# Mutating a nanobody against an MBL fold metallo-hydrolase

The starting design is a 112-residue nanobody (VHH) that has no reliably predicted position on its target, an MBL fold metallo-hydrolase. All structures and binding outcomes here are computational estimates, and none has been measured.

Target sequence: MKPKIEEIDFGKVVINGENYRDKDLIVYWDGTIETREKSHTFSEKDFKSILKKKPETVIISTGFYDCVKVDNMIDVLGRLHKVKVIKSRTQEACKTFNELEGKIAIFIHPTC

Starting nanobody: EVQLVESGGGLVQAGGSLRLSCVASGIDISVHEMAWYRQPPGNERDWVATIFKEHTSYADSVKGRFTVSRDNAKNTLYLQMNSLEPEDTATYYCWDDNERIWGQGTLVTVSS

This is the structural model for those sequences.
């Protein structure tokens, strides 16, 4: 069952009643939650890792202040794999994840 | 070159307070995401607190006891530590998330 992002504040994400602080998250429609060391880059490698689960849509949060640099090749890879790519700031990205149905994956960068 | 220099560590009794400072040079901390980390003896470095603009975020273990702040005129980051406990014993590091650099650390020892 797709989890709901219950709370998103600067540096804090709450999913399934658990607090995730100052870490990047990848959340999948099947309930899988992955963490990584926080970074201001979202690379082709990061995207390819998400594609392994064959999502229909990947939402890439760019941070509260758009500090995340997203690799230019990701749009190309999305088209090649027929995956919709949505990029937005973190609060909007989390809202979109909660509202969309289907095989949705989201990358959450919870700081700037 | 960019430098972060921590100070203010020392030996303090449980229940006491300390204020740590991190003086930055080569950068403008008012526009960077700055953080405090700590490394307890024999353990991994743990996140403590982050500050960016008016936003602050804290690890659950220090919330309500520690306050991160800065003085932009002095280009200095602070960590006010109150109600110290023996488990707060660690080397405290200043971190600039934009530059990806550490300070040298300052040791805090909390005795019972």
């Amino acid at each position: 069952m797709k989890p709901k992002i219950e709370e998103i504040d600067f540096g804090k994400v709450v999913i399934n009643g658990e607090n995730y602080r100052d870490k990047d998250l990848i959340v999948y429609w099947d309930g899988t939650i992955e963490t990584r060391e926080k970074s201001h880059t979202f690379s082709e490698k990061d995207f390819k890792s998400i594609l392994k689960k064959k999502p229909e849509t990947v939402i890439i949060s760019t941070g509260f202040y758009d500090c995340v640099k997203v690799d230019n090749m990701i749009d190309v890879l999305g088209r090649l794999h027929k995956v919709k790519v949505i990029k937005s700031r973190t609060q909007e990205a989390c809202k979109t994840f909660n509202e969309l149905e289907g095989k949705i994956a989201i990358f959450i960068h919870p700081t700037c | 070159e960019v430098q972060l220099v921590e100070s203010g560590g020392g030996l303090v009794q449980a229940g006491g307070s300390l204020r740590l400072s991190c003086v930055a040079s080569g950068i403008d901390i008012s526009v960077h995401e700055m953080a405090w980390y700590r490394q307890p003896p024999g353990n991994e470095r743990d996140w403590v607190a982050t500050i960016f603009k008016e936003h602050t975020s804290y690890a659950d273990s220090v919330k309500g006891r520690f306050t991160v702040s800065r003085d932009n005129a002095k280009n200095t980051l602070y960590l006010q530590m109150n109600s110290l406990e023996p488990e707060d014993t660690a080397t405290y590091y200043c971190w600039d998330d934009n530059e990806r650099i550490w300070g040298q650390g300052t040791l805090v020892t909390v005795s019972s």

Numbering runs sequentially along each chain and follows no antibody scheme. Each mutant is compared with the parent sequence, meaning the best design so far.

## N98D + R100P

When N98D + R100P is modeled, the complex is destabilized. These CDR3 mutations add an acid and replace a basic side chain with a rigid proline. Neither design docks convincingly, so contacts cannot explain the decline.

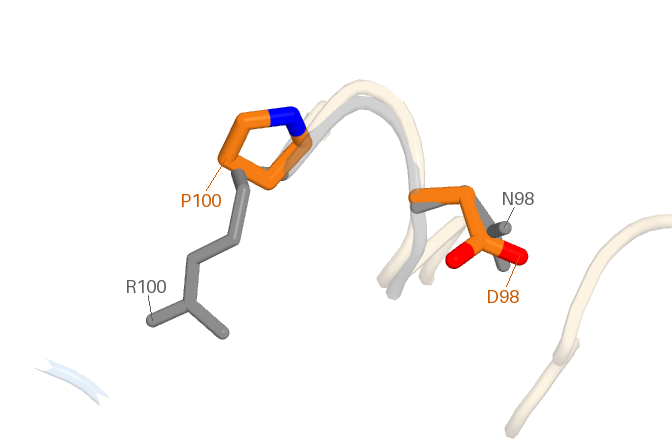
N98D + R100P with the old binder laid onto the new pose, old side chains gray and new ones orange; target residues, blue in close-ups, are too distant to draw. In every panel, a dashed line is a polar contact in that particular model; some don't hold up in repeat predictions, and the text doesn't count them.

## T50R + D97N

Predicted binding after T50R + D97N is weaker. CDR2 gains a long, positive side chain and CDR3 loses a negative charge. The placement stays uncertain, and the two effects cannot be separated.

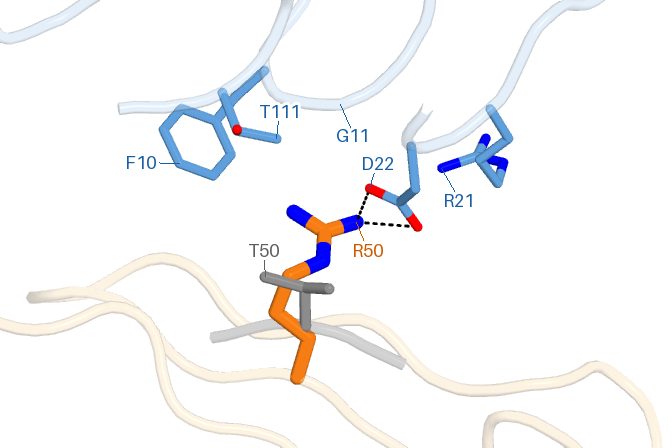
T50R with target F10, G11, R21, D22 and T111.

## E33H + Y58H

The E33H + Y58H mutant is expected to bind worse. Histidines replace an acid in CDR1 and a tyrosine in CDR2, again without a dependable interface to interpret.

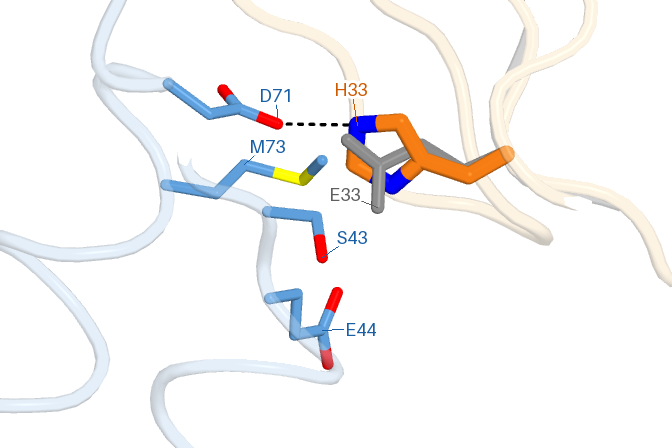
E33H with target S43, E44, D71 and M73, the old binder laid onto the new pose.

## T50M

For predicted binding, T50M is inferior to the parent sequence. A small hydroxyl-bearing side chain in CDR2 becomes longer and nonpolar, but the docking is too uncertain to show why that hurts.

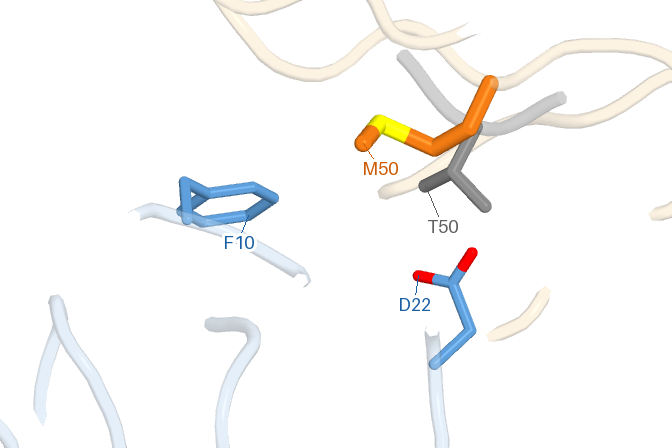
T50M beside target F10 and D22.

## N98L

The computed consequence of N98L is a large gain in complex formation. The nanobody now takes a defined position, with L98 in CDR3 resting against target H40. A nonpolar side chain plausibly covers the histidine ring better than a polar amide can. This mutant becomes the parent sequence.

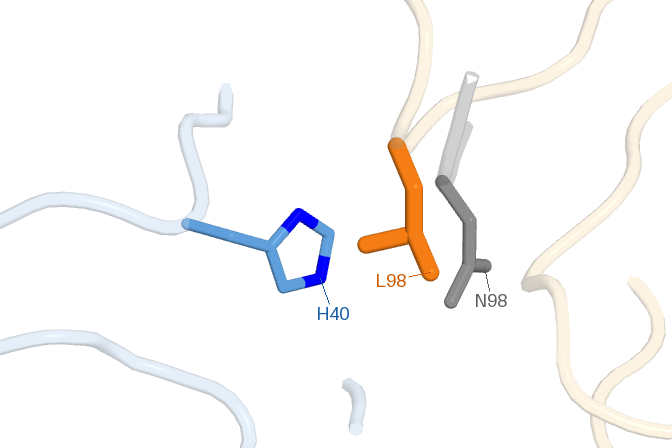
N98L beside target H40.

## Y58H + D97G

Modeling Y58H + D97G destabilizes the complex. Binder position 58 only grazes target R21 with either ring. Binder D97 forms a salt bridge with target K38 and both packs against and hydrogen-bonds to target H40, whereas glycine offers only a backbone hydrogen bond to that histidine.

Binder E33 gains contact with target H40, but binder R100 loses its hydrogen bond to the target K38 backbone. The losses around this lysine are a likely cause, though Y58H may contribute.

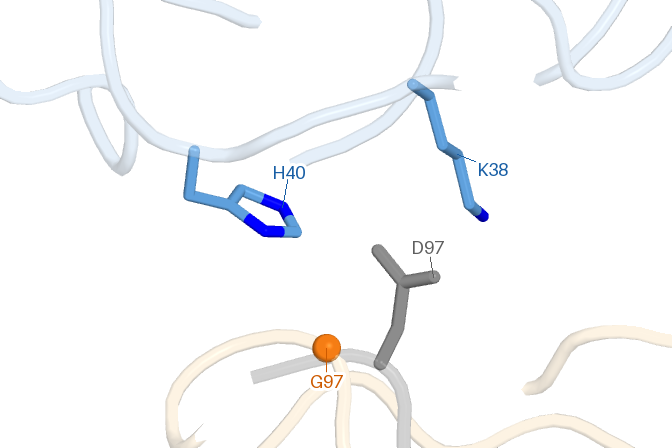
D97G with target K38 and H40.

## H55R + L98F

Binding after H55R + L98F is predicted to be stronger. In CDR2, H55 lies against target F10 and Y65 and hydrogen-bonds to the latter. Arginine gives up that bond but extends the packing to target F64, and binder S57 now meets target F10.

In CDR3, F98 keeps the contact with target H40 and also reaches target C67 and C112. Both larger side chains cover more aromatic or sulfur-bearing surface, so either could supply the gain. Both are carried forward.

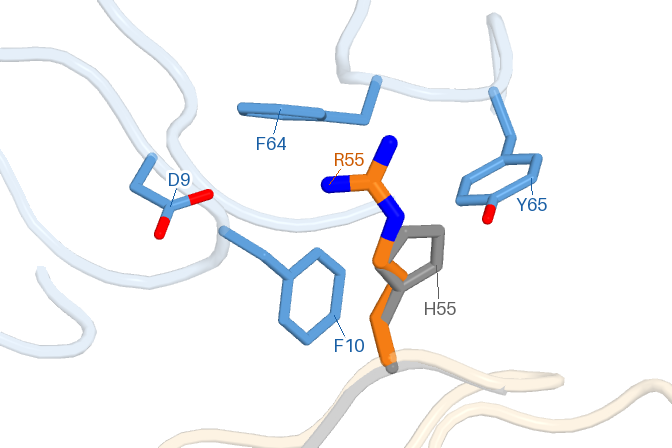
H55R with target D9, F10, F64 and Y65.

## Y58F + D97E

The Y58F + D97E mutant is expected to bind better. Binder position 58 loses its hydroxyl and still only brushes target R21. In the current parent sequence, D97 contacts and hydrogen-bonds to target H40. The longer glutamate drops the bond but lies against both target K38 and H40. An acid reaching the lysine may help, although neither mutation is isolated. Both join the parent sequence.

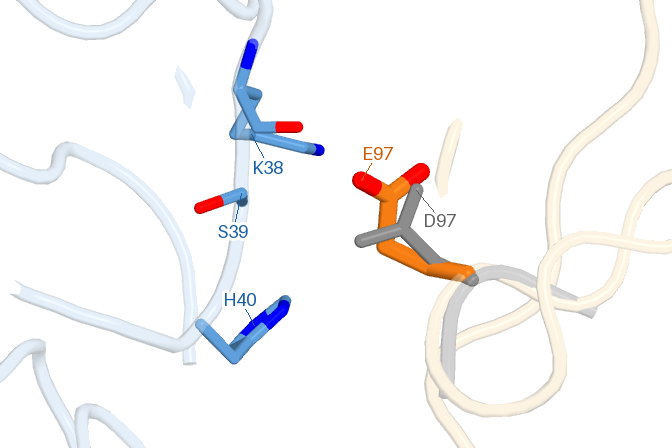
D97E with target K38, S39 and H40.

## E33R + R100E

E33R + R100E makes the nanobody far inferior to the parent sequence in predicted binding. Binder E33 forms a salt bridge with target K38, hydrogen-bonds to target T111 and the C112 backbone, and packs against that cysteine. Binder R100 hydrogen-bonds to the target K38 backbone.

With both charges reversed, no reliable docking remains. An arginine facing the lysine would plausibly repel it and disrupt this network, but R100E may share the blame.

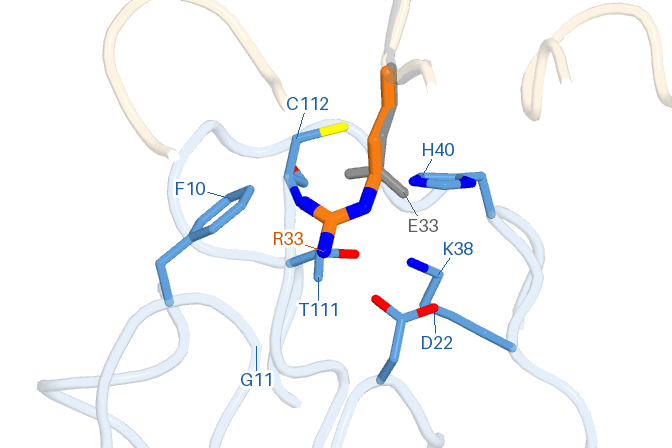
E33R laid onto the earlier design's pose, with target residues including K38, H40, T111 and C112.

## E33D + F58L

E33D + F58L brings a large computed loss in complex formation. Binder D33 keeps the salt bridge to target K38 and the hydrogen bond to target T111, and sits against target H40 and C112. However, the bond to the target C112 backbone disappears. Binder position 58 still skims target R21. The shorter acid probably cannot span the whole polar site, though F58L is not ruled out.

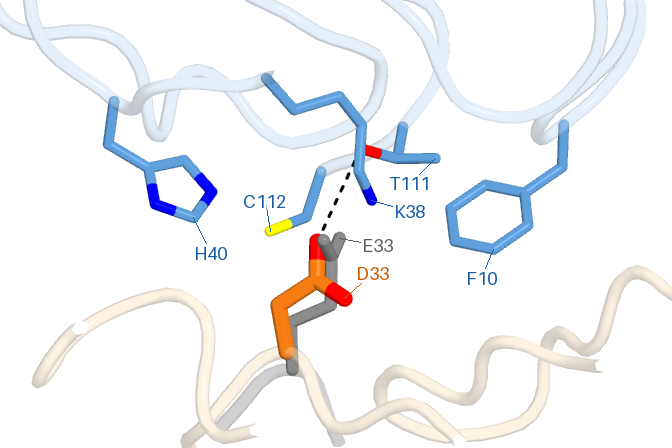
E33D with target F10, K38, H40, T111 and C112.

## E54G + R100Y

When E54G + R100Y is modeled, the complex is less stable. Glycine removes a CDR2 hydrogen bond to target Y65. Tyrosine trades the arginine's bond to the target K38 backbone for glancing contact with target S39 and H40.

Packing is also lost between binder K53 and target Y65, binder R55 and target F64, and binder E97 and target H40. That glutamate gains a salt bridge to target K38 but approaches the like-charged target D22. Loosening in both loops may explain the result.

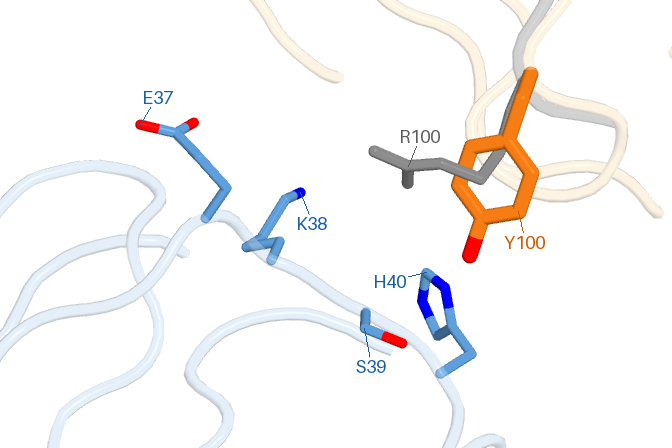
R100Y with target E37, K38, S39 and H40.

## F52Y + E97S

Predicted binding after F52Y + E97S is about the same. Either ring at CDR2 position 52 lies against target F10, Y65, C67 and C112. Binder S97 leaves target K38 and scarcely reaches target H40, and binder R55 slips off target F64. A new hydrogen bond from binder E33 to target H40 may compensate. The parent sequence stays.

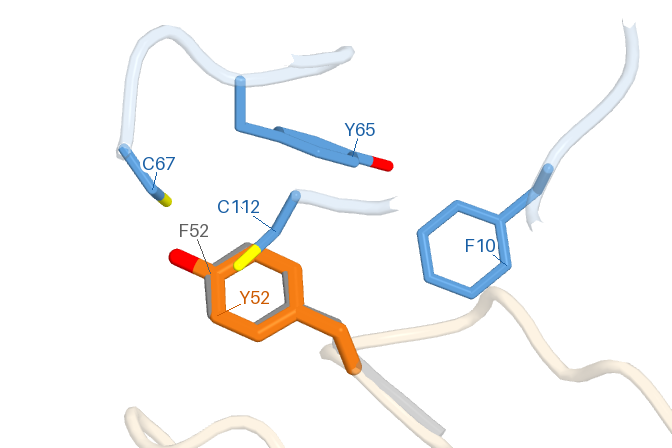
F52Y in the double mutant, with target F10, Y65, C67 and C112.

## F52Y

The single F52Y mutant is expected to bind about as well as the parent sequence, and is not kept. The ring retains its target partners, so the hydroxyl appears tolerated without adding anything. This also suggests that E97S is roughly neutral in the preceding pair.

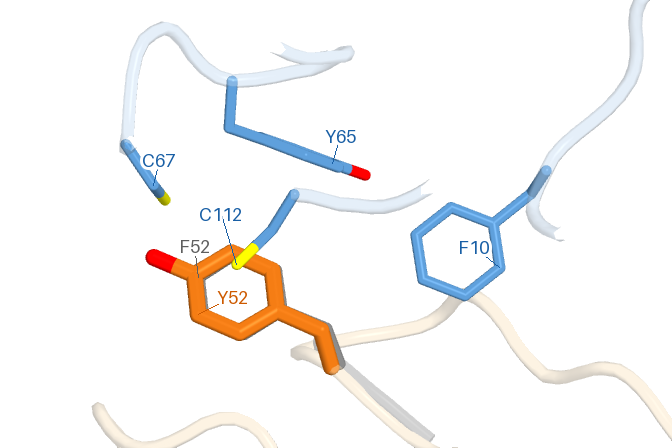
F52Y alone, with target F10, Y65, C67 and C112.

## S57L + F58W

In modeled binding, S57L + F58W falls below the parent sequence. Binder S57 touches only target F10, while leucine adds target G11 and D22. Binder position 58 goes from slight contact with target R21 to a backbone hydrogen bond, and binder R55 gains a hydrogen bond to target Y65.

Against this, binder F52 loses target C67, binder R55 loses target F64, and binder E33 nears the acidic target D22. The extra CDR2 bulk may shift the interface at the expense of better contacts.

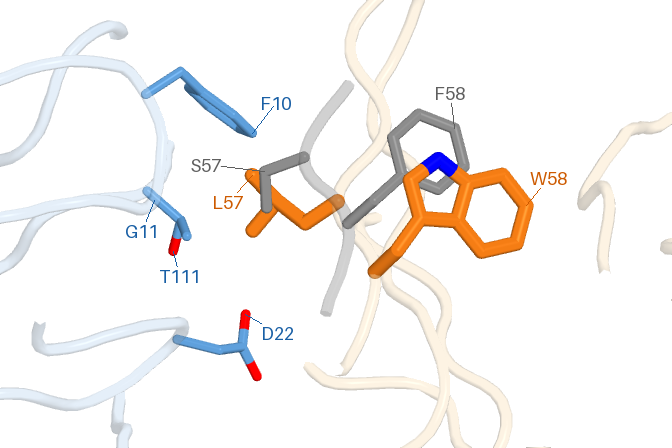
S57L + F58W with target F10, G11, D22 and T111.

## F98Y

For F98Y, the predicted effect on complex formation is a large loss. Binder F98 nestles against target H40, C67 and C112, whereas tyrosine retains only faint contact with the histidine. The sole difference is a hydroxyl, which suggests that this site lacks the room or the polar partner to accept it.

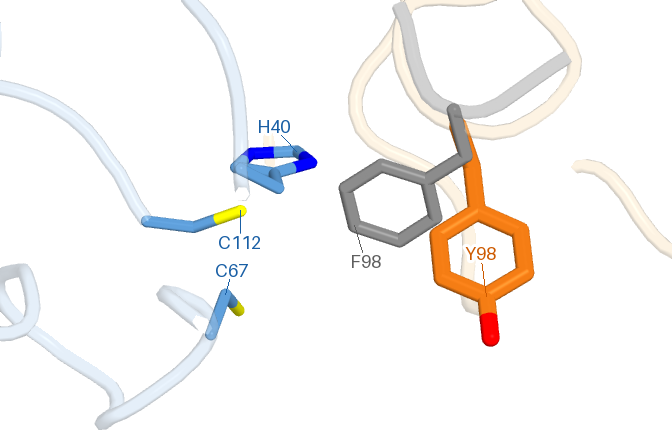
F98Y with target H40, C67 and C112.

## F52P

Modeling F52P strongly destabilizes the complex. The ring that contacts target F10, Y65, C67 and C112 is gone, and the nanobody can no longer be placed with confidence. Lost hydrophobic packing is a likely cause, and proline may also distort CDR2.

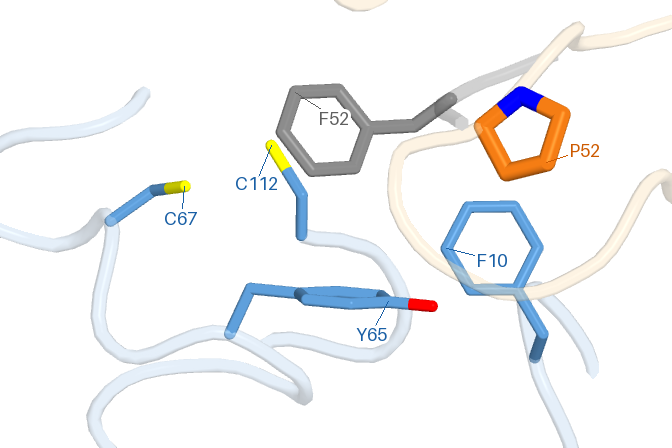
F52P laid onto the earlier design's pose, with target F10, Y65, C67 and C112.

## T56L

Computed binding after T56L is essentially unchanged. Either side chain at this CDR2 position only brushes target F10, so leucine apparently finds little to cover. Binder R55 loses contact with target F64 at no evident cost. The mutation is not kept.

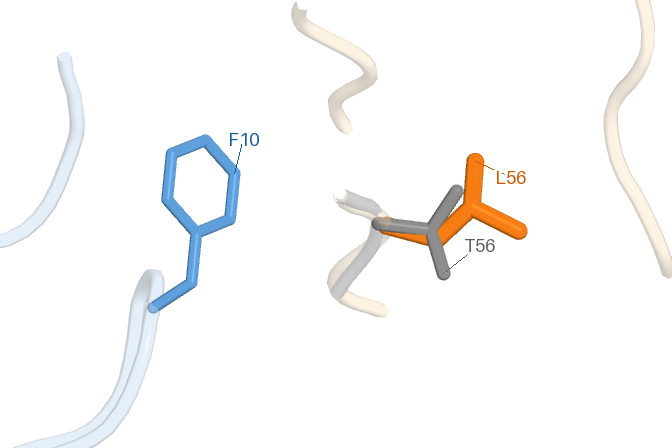
T56L beside target F10.

## K53L + E97S

The K53L + E97S mutant is predicted to bind about equally well. In CDR2, leucine rests on target Y65 as lysine does, suggesting that this contact depends on hydrocarbon more than charge. Binder S97 again gives up most of the glutamate's packing, binder E33 gains a hydrogen bond to target H40, and binder R55 leaves target F64. The parent sequence is retained.

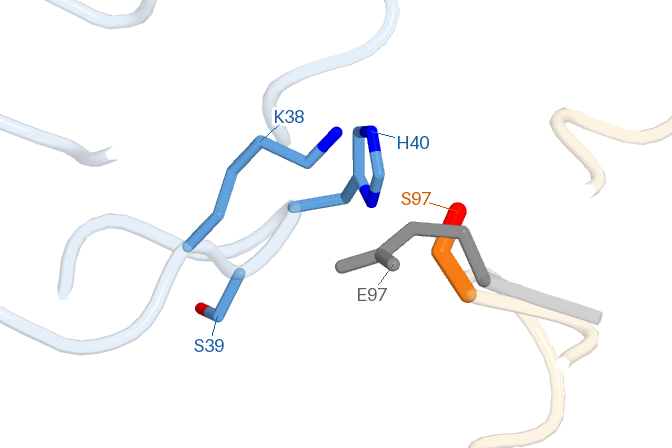
E97S with target K38, S39 and H40.

## F58G + R100K

For expected binding, F58G + R100K is on par with the parent sequence. Binder position 58 remains marginal to target R21 even without its ring. Binder K100 preserves the hydrogen bond to the target K38 backbone, consistent with one long donor substituting for another, and binder R55 gains a hydrogen bond to target Y65. Neither mutation is carried forward.

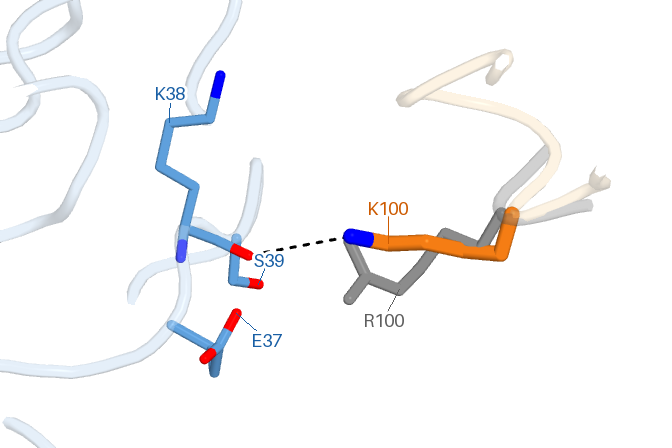
R100K with target E37, K38 and S39.

## H55R + Y58F + D97E + N98F

The best design overall carries H55R + Y58F + D97E + N98F, with position 98 reached by way of leucine. It is predicted to bind far better than the starting design, through a confidently modeled interface.

Final nanobody: EVQLVESGGGLVQAGGSLRLSCVASGIDISVHEMAWYRQPPGNERDWVATIFKERTSFADSVKGRFTVSRDNAKNTLYLQMNSLEPEDTATYYCWDEFERIWGQGTLVTVSS

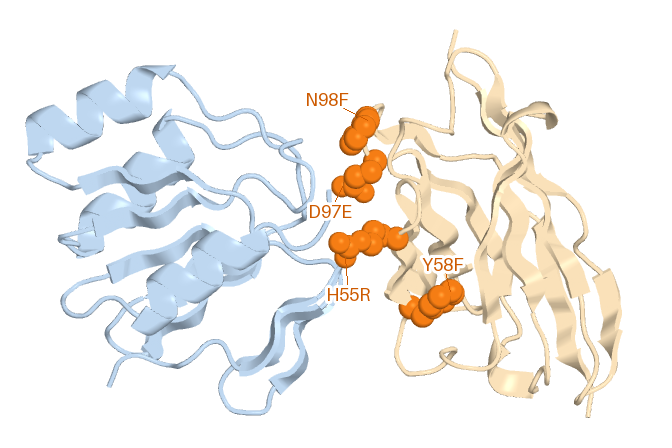
The whole final complex, with the target pale blue, the binder pale orange and side chains that differ from the start as orange spheres.

## What this target wants from a binder

The predictions favor hydrophobic rings at binder positions 52 and 98, both against target C67 and C112. Position 52 also covers target F10 and Y65 and accepts phenylalanine or tyrosine. Position 98 covers target H40 and prefers a nonpolar side chain: leucine alone gives a large predicted gain, and the best design has phenylalanine.

Beside these rings, the models favor glutamate at binder position 33 to link target K38, T111 and the C112 backbone, although it is only tested in double mutants. Binder residues 53 to 55 gather around target Y65, and arginine or lysine at binder position 100 bonds to the target K38 backbone. Binder W47 and T50 hydrogen-bond to target D22, and binder D60 forms a salt bridge with target R21, but these are untested in the docked design.

Binder positions 53, 56, 58 and 97 appear to allow some variation. The predictions disfavor tyrosine at 98 and proline at 52 most clearly. With less certainty, they also argue against shortening or reversing the acid at 33, adding bulk at 57 and 58 together, and removing the hydrogen bonds from both 54 and 100.